User: The surface this nanobody covers combines helix, strand and loop on FlgB, a flagellar basal body rod protein from a Bacillota bacterium.

Target: MLGDNTLTILSKALDALSLRHEVIADNIANVNTPGFKAKYVRFEDELKAAASRGDLAAFRPVIEEDQLAVRADGNSVDIDLENARLAETSITYSAISQLVSSRFSLLKYVISEGRR

Starting binder: EVQLVESGGGLVQPGGSLRLSCAASGFSISDYIMAWFRQAPGKEREGVSGIDQRRNILYYADSVKGRFTISSDNAKNTVYLQMNSLRPEDTAVYYCARLSPSARFSILASDVEYWGKGTLVTVSS

Computed backbone of the complex, before any changes:
């Protein structure tokens, strides 16, 4: 019961951030692929809405094409932007991961003390 | 055998709504990437939206984001496309499709293994 919805929200955010990292890495790997369109993972507003409705099971992250300038070969990857997004995603993932660890440690402590 | 049967198309005024259905048989929609494509007169088929239940991911083309919603009902083995705020440029034949397991983050016609027959959507005043 303690922190149940909060841990679920944080877990869903970690899953979505992991997907975002994967998609950004895929964009970077295709920086020189003619015709490749960069993708973007959107989830924050969707997760907030799902949490407000109390329907976290229905939450799904969304992949969309980025509205970036397209190069002559049809590729839309902006490597500087993708690297900045990768760094931001990694920092956010680490911060949320730390929050999850802290809350899990508190729950383990409470359960251990309750057994006494 | 794999079958995909679309329904729900029709004539609607700009700003209106339609809900398309794709009844699937011969496989479970939860095991595959299911997608909607559309083909306007004189244009190539383009991916509109997709749902990948294996990884719990949704996909939307930029032209429909915020207006279209893909969903599924595993008990009925059916995929839906709720289309709101329809525009004349949404006029097309809409196809349900099952994609190859090797598709990655994109809804491309080259990744389609099976196509439905299509259902016509006309948005006109």
């Amino acid at each position: 019961m303690l922190g149940d919805n909060t841990l679920t929200i944080l877990s869903k955010a970690l899953d979505a951030l992991s997907l975002r990292h994967e998609v950004i890495a895929d964009n970077i790997a295709n920086v020189n692929t003619p015709g490749f369109k960069a993708k973007y993972v959107r989830f924050e507003d969707e997760l907030k809405a799902a949490a407000s409705r109390g329907d976290l099971a229905a939450f799904r992250p969304v992949i969309e094409e980025d509205q970036l300038a397209v190069r002559a070969d049809g590729n839309s990857v902006d490597i500087d932007l993708e690297n900045a997004r990768l760094a931001e995603t990694s920092i956010t993932y680490s911060a949320i991961s730390q929050l999850v660890s802290s809350r899990f440690s508190l729950l383990k402590y409470v359960i251990s003390e309750g057994r006494r | 055998e794999v079958q995909l049967v679309e329904s729900g198309g029709g004539l609607v005024q700009p700003g209106g709504s339609l809900r398309l259905s794709c009844a699937a048989s011969g496989f479970s929609i939860s095991d595959y990437i299911m997608a909607w494509f559309r083909q306007a007169p004189g244009k190539e088929r383009e991916g509109v939206s997709g749902i990948d239940q294996r990884r719990n991911i949704l996909y939307y083309a930029d032209s429909v984001k915020g207006r279209f919603t893909i969903s599924s009902d595993n008990a009925k083995n059916t995929v839906y496309l709720q289309m709101n705020s329809l525009r004349p440029e949404d006029t097309a034949v809409y196809y349900c499709a099952r994609l190859s397991p090797s598709a990655r983050f994109s809804i491309l016609a080259s990744d389609v293994e099976y196509w439905g027959k299509g259902t016509l959507v006309t948005v006109s005043s």

How do they meet?

Advisor: The binder's CDR2 loop and nearby framework run along target residues 59 to 67. CDR3 reaches the target's Lys39 and a helix bearing Leu19, Glu22, Val23 and Asp26. Numbering is sequential along each chain, not an antibody scheme. All structures and outcomes here are computed, with nothing measured.

User: Each round modifies the incumbent, the best binder so far. What's the likely effect of Arg104→Glu and Ser106→Ala?

Advisor: Likely a loss in predicted binding. In CDR3, position 104 gives up salt bridges to the target's Glu22 and Asp26, and 106 loses its hydrogen bond to Lys39. Glutamate plausibly suits that acidic patch poorly, though either replacement could contribute.

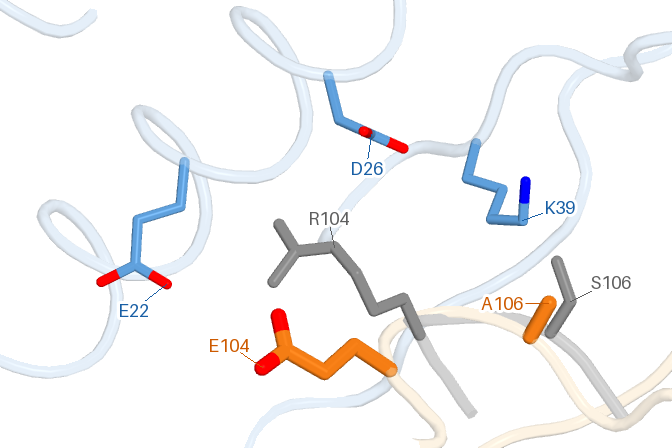
Arg104→Glu and Ser106→Ala near Glu22, Asp26 and Lys39, with old side chains gray, new ones orange and target residues blue. Here and below, any dashes link polar atoms that lie close in one sampled model; the text counts only contacts that most of the models share.

User: Is the variant with Arg55→Gln, Asn56→Leu and Tyr59→Thr better, worse or the same?

Advisor: Much worse, by prediction, with no reliable docking. In the incumbent, these CDR2 residues respectively pair with the target's Glu22, hydrogen-bond to its Arg60 and Phe59 backbone, and rest on its Ile63. Losing a charge, a polar amide and a ring together may be too much.

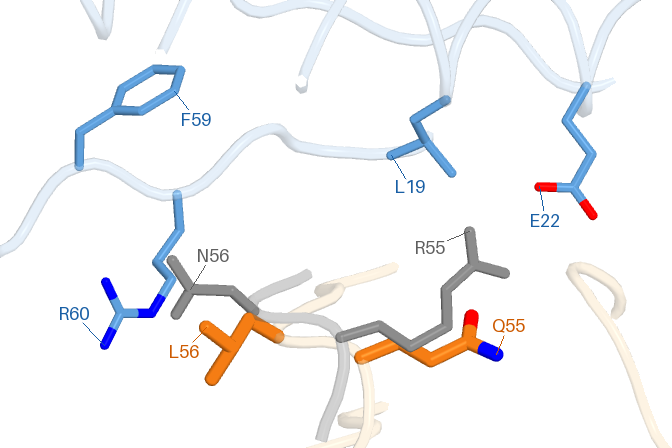
Asn56→Leu and Arg55→Gln beside the target's Glu22, Phe59 and Arg60.

User: Is it predicted to bind better or worse after Leu58→Phe, Phe105→Leu and Ser106→Lys?

Advisor: Far worse, as modelled; its placement becomes uncertain. The binder's Leu58 pairs backbones with the target's Pro61 and Ile63, while Phe105 covers Leu19, Glu22, Val23, Asp26 and Ile63. Leucine may underfill that space, and Lys106 could repel the target's Lys39.

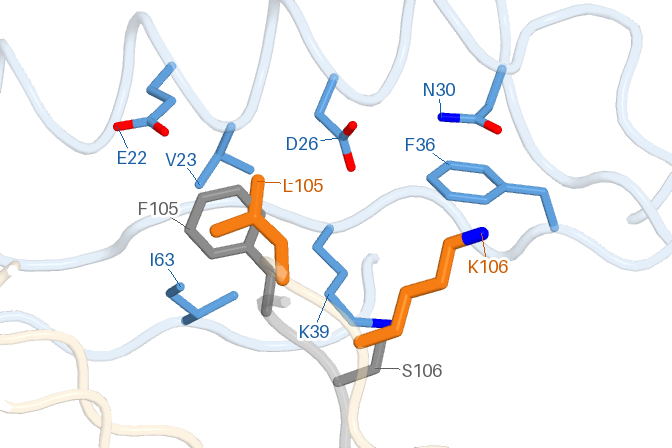
Phe105→Leu and Ser106→Lys near the target's Val23, Asp26 and Lys39.

User: Are Arg55→Leu, Ile57→Tyr and Phe105→Ala likely to hurt?

Advisor: Yes, they are expected to hurt a great deal, and no convincing complex emerges. Alanine removes the ring lying against the target helix, and leucine cannot salt-bridge to Glu22. Tyrosine may also crowd the spot where the binder's Ile57 meets Leu19 and Ile63.

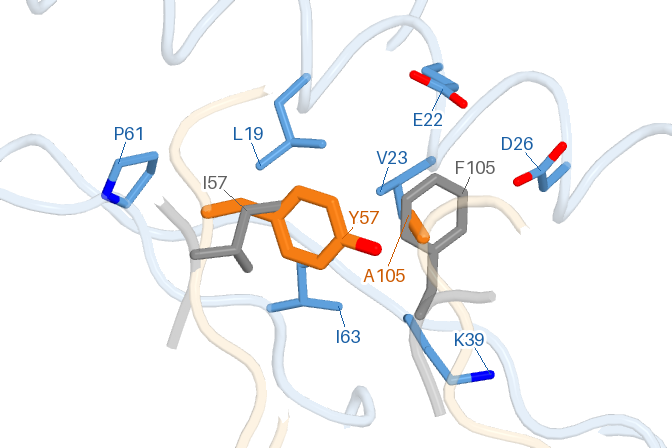
Phe105→Ala and Ile57→Tyr around the target's Leu19, Val23 and Ile63.

User: What should I expect from Gln53→Asn, Asn56→His and Tyr59→Phe?

Advisor: A predicted gain, so all three CDR2 replacements carry forward. Position 53 has no stable contact either way. His56 leans on the target's Arg60 without asparagine's hydrogen bonds, and the binder's Phe59 keeps a ring on Ile63. Its Arg104 also loses the Glu22 bridge, so the contacts don't explain the gain.

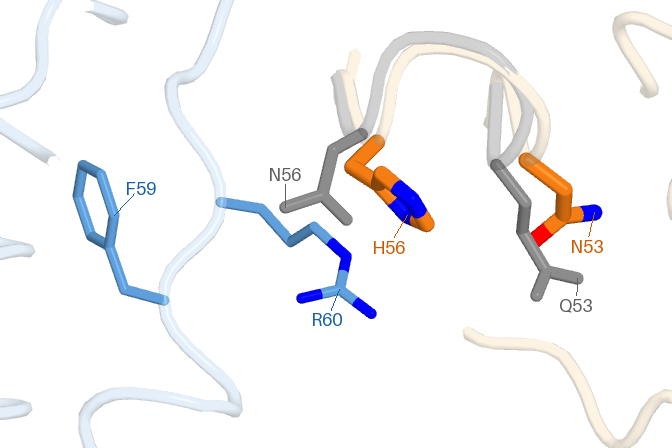
Asn56→His and Gln53→Asn with the target's Phe59 and Arg60.

User: How does a variant with Arg55→His, His56→Glu and Leu58→Val compare?

Advisor: It is predicted to be much worse, with no dependable fit. Histidine, mostly neutral, probably cannot replace the salt bridge to the target's Glu22. Glutamate removes a ring from beside Arg60, and valine may reach Arg60 and Val62 less well than leucine.

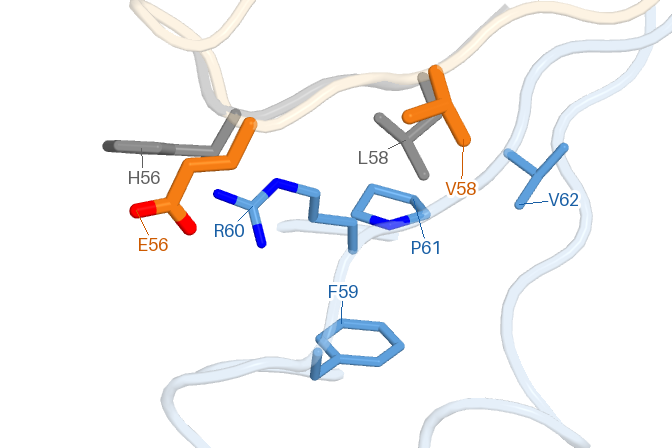
Leu58→Val and His56→Glu along the target's Arg60, Pro61 and Val62.

User: Better or worse after Ile57→Asn, Phe59→Pro and Phe105→Tyr?

Advisor: Far worse in the model, which cannot settle on an arrangement. All three original side chains touch the target's Ile63. Asparagine and tyrosine bring polar groups to that greasy patch, and proline could distort the binder's pairing strand.

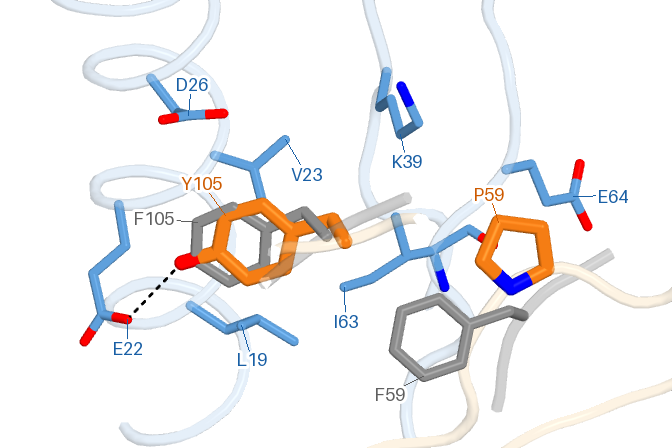
Phe105→Tyr and Phe59→Pro near the target's Leu19, Val23 and Ile63.

User: Would Asp52→Leu and Ile57→Ala harm the interaction?

Advisor: No, they are expected to help, and both join the incumbent. In CDR2, Leu52 grazes the target's Ile63, where aspartate makes no lasting contact. Ala57 trades Leu19 and Ile63 for Pro61. The binder's Phe59 gains Glu65, while His56 and Leu58 lose some packing. Less charge and bulk may let the loop settle closer.

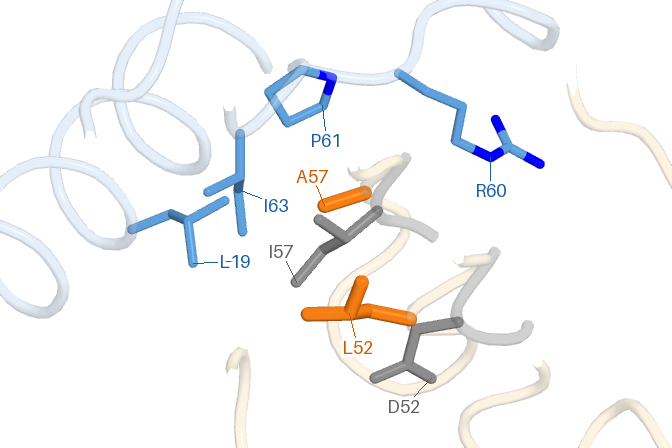
Ile57→Ala and Asp52→Leu beside the target's Leu19, Pro61 and Ile63.

User: What are Ser28→Thr, Ile33→Thr and Ser106→Gly likely to do?

Advisor: They are predicted to improve binding, so they are kept. Neither CDR1 position, 28 or 33, holds a contact before or after, and 106 only brushes the target's Lys39 either way. The contacts offer no explanation.

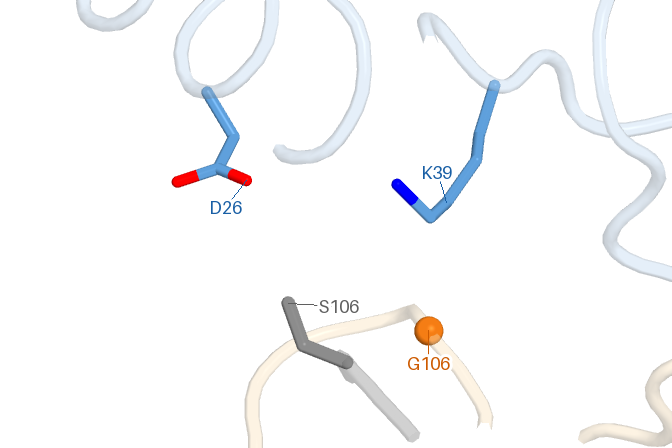
Ser106→Gly near the target's Asp26 and Lys39.

User: Is the variant with Leu52→Asp, His56→Asn and Phe59→Tyr better, worse or similar?

Advisor: Much worse, the prediction says, although all three restore starting residues. Asn56 regains a hydrogen bond to the target's Arg60, but Asp52 leaves Ile63 and Tyr59 loses Glu65. The binder's Ala57 also releases Pro61, and framework Tyr60 loses Val62 and its backbone bond to Ile63. One recovered bond seemingly cannot offset a loosened strand.

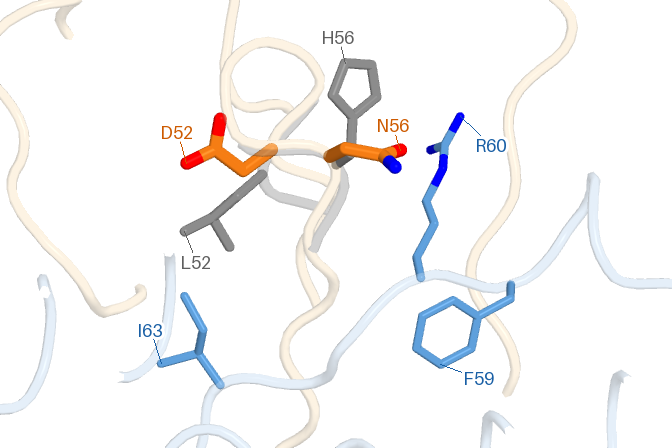
His56→Asn and Leu52→Asp with the target's Phe59, Arg60 and Ile63.

User: Does predicted binding rise or fall with Phe59→Lys, Arg104→Ser and Phe105→Met?

Advisor: It is expected to fall sharply, with no trustworthy pose. The binder gives up one ring on the target's Ile63 and Glu65, another on the helix, and the arginine paired with Asp26. Flexible lysine and methionine may be poor substitutes for flat rings.

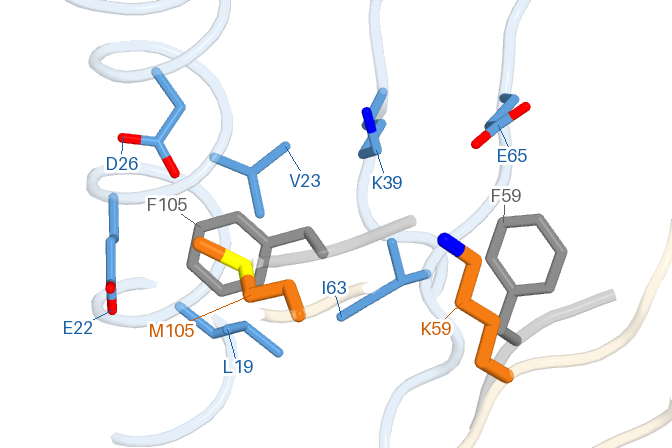
Phe105→Met and Phe59→Lys near the target's Val23, Ile63 and Glu65.

User: Are Ala57→Met and Phe59→Thr likely to be damaging?

Advisor: Yes, severely so in the prediction; the binder finds no clear resting place. Methionine may crowd the target's Pro61 and Ile63, which Ala57 now touches, while threonine is probably too short to span Ile63 and Glu65.

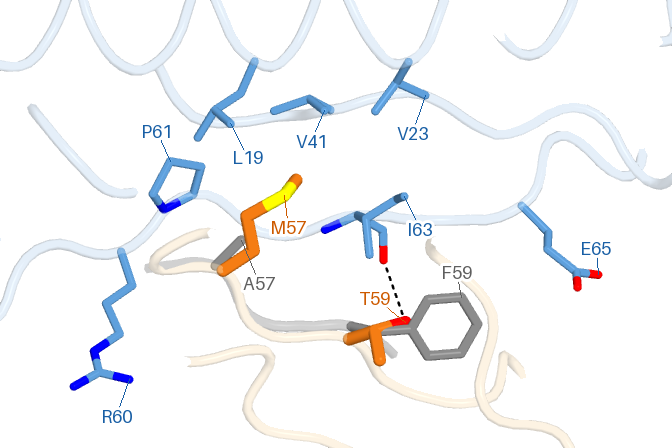
Ala57→Met and Phe59→Thr by the target's Pro61, Ile63 and Glu65.

User: What's the likely result of Ala57→Asn, Phe59→Ser and Phe105→Trp?

Advisor: A large predicted loss, with the docking unresolved. Small or polar residues would now face the target's Pro61 and Ile63 without a ring to cover them. Tryptophan may be too large for phenylalanine's place on the helix, but it isn't tested alone.

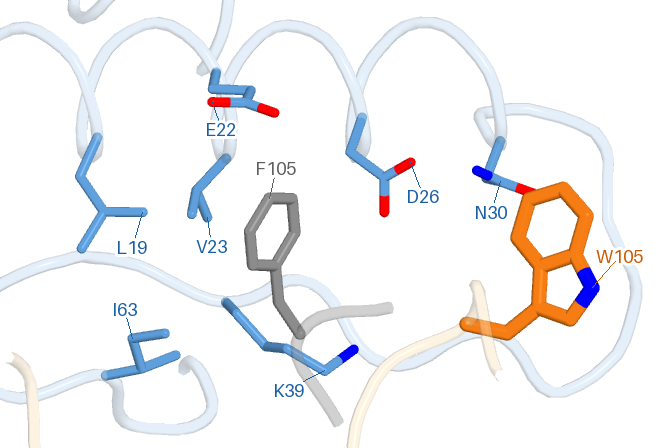
Phe105→Trp laid onto the incumbent's pose, near the target's Leu19, Val23 and Asp26.

User: How does the Leu52→Ile, Arg55→Glu and Gly106→Ala variant compare?

Advisor: Better, as modelled, and it becomes the incumbent. Ile52 still skims the target's Ile63, and Ala106 now sits against Lys39. Glu55 rests on Leu19, giving up the Glu22 salt bridge for a nearby like charge. The binder's framework Tyr60 and Asp62 gain backbone hydrogen bonds to Glu65. That longer pairing may outweigh further losses: Leu58's contact with Arg60, and the bridges from binder Lys65 and Arg104 to target Glu64 and Asp26.

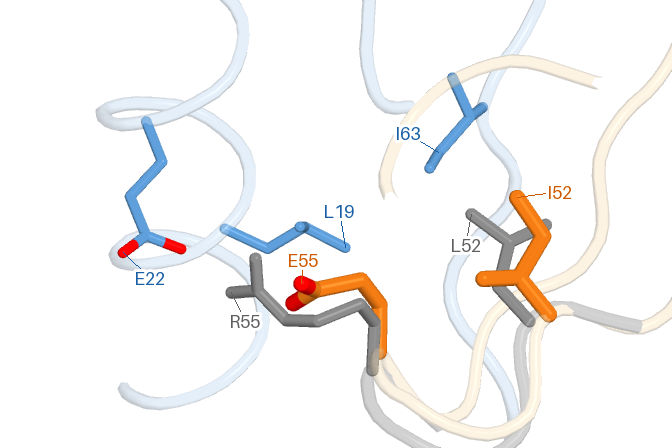
Arg55→Glu and Leu52→Ile near the target's Leu19, Glu22 and Ile63.

User: Would it be expected to bind better or worse with Ile52→Asp, His56→Asp and Phe105→Arg?

Advisor: Far worse, as computed, and in a different pose. Neither aspartate keeps its predecessor's light touch on the target, at Ile63 or at Arg60 and Pro61. Arg105 abandons phenylalanine's site to pair with Asp78 and lie on Leu81, suggesting that charge suits the original site poorly.

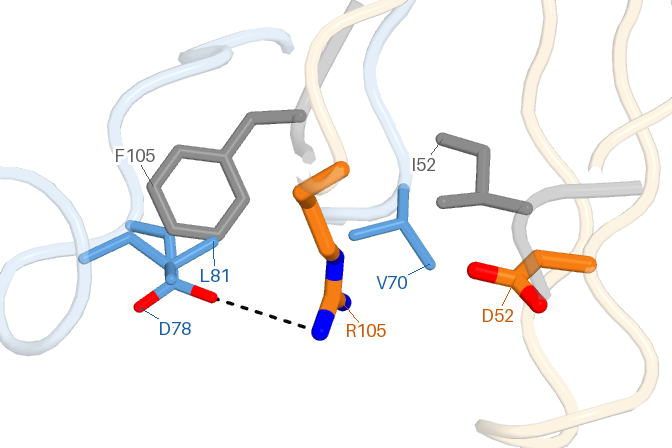
Phe105→Arg and Ile52→Asp, with the old binder laid onto the new pose, near the target's Val70, Asp78 and Leu81.

User: Which design is best overall?

Advisor: The incumbent from round fourteen, predicted to bind far better than the start, with a confidently modelled interface.

Final binder: EVQLVESGGGLVQPGGSLRLSCAASGFTISDYTMAWFRQAPGKEREGVSGIINREHALFYADSVKGRFTISSDNAKNTVYLQMNSLRPEDTAVYYCARLSPSARFAILASDVEYWGKGTLVTVSS

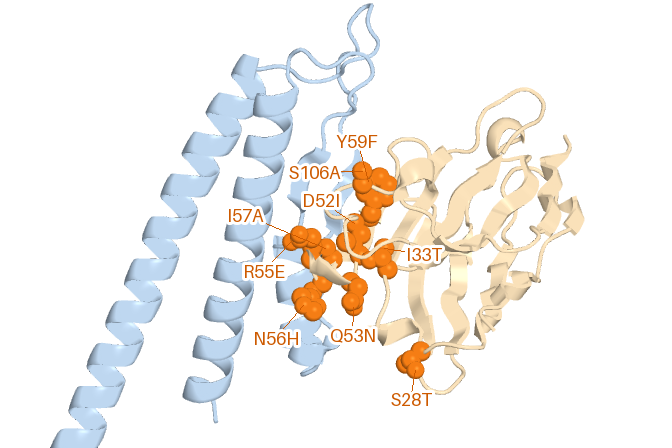
The final complex, with the target pale blue, the binder pale orange and side chains that differ from the start as orange spheres.

User: What does this target want from a binder?

Advisor: The predictions favor backbone pairing from binder positions 58, 60 and 62 to the target's Pro61, Ile63 and Glu65. They favor phenylalanine at 59 over Ile63, phenylalanine at 105 against the helix, and arginine at 104 near the acidic Glu22 and Asp26. The best design also has leucine at 58, a hydrophobic residue at 52, histidine at 56 and small side chains at 57 and 106, and it needs no positive charge at 55.

They disfavor losing the ring at 59, replacing Phe105, making 104 acidic, putting large or polar residues at 57, or returning aspartate to 52. Every round combines replacements, so each single-position preference remains an inference.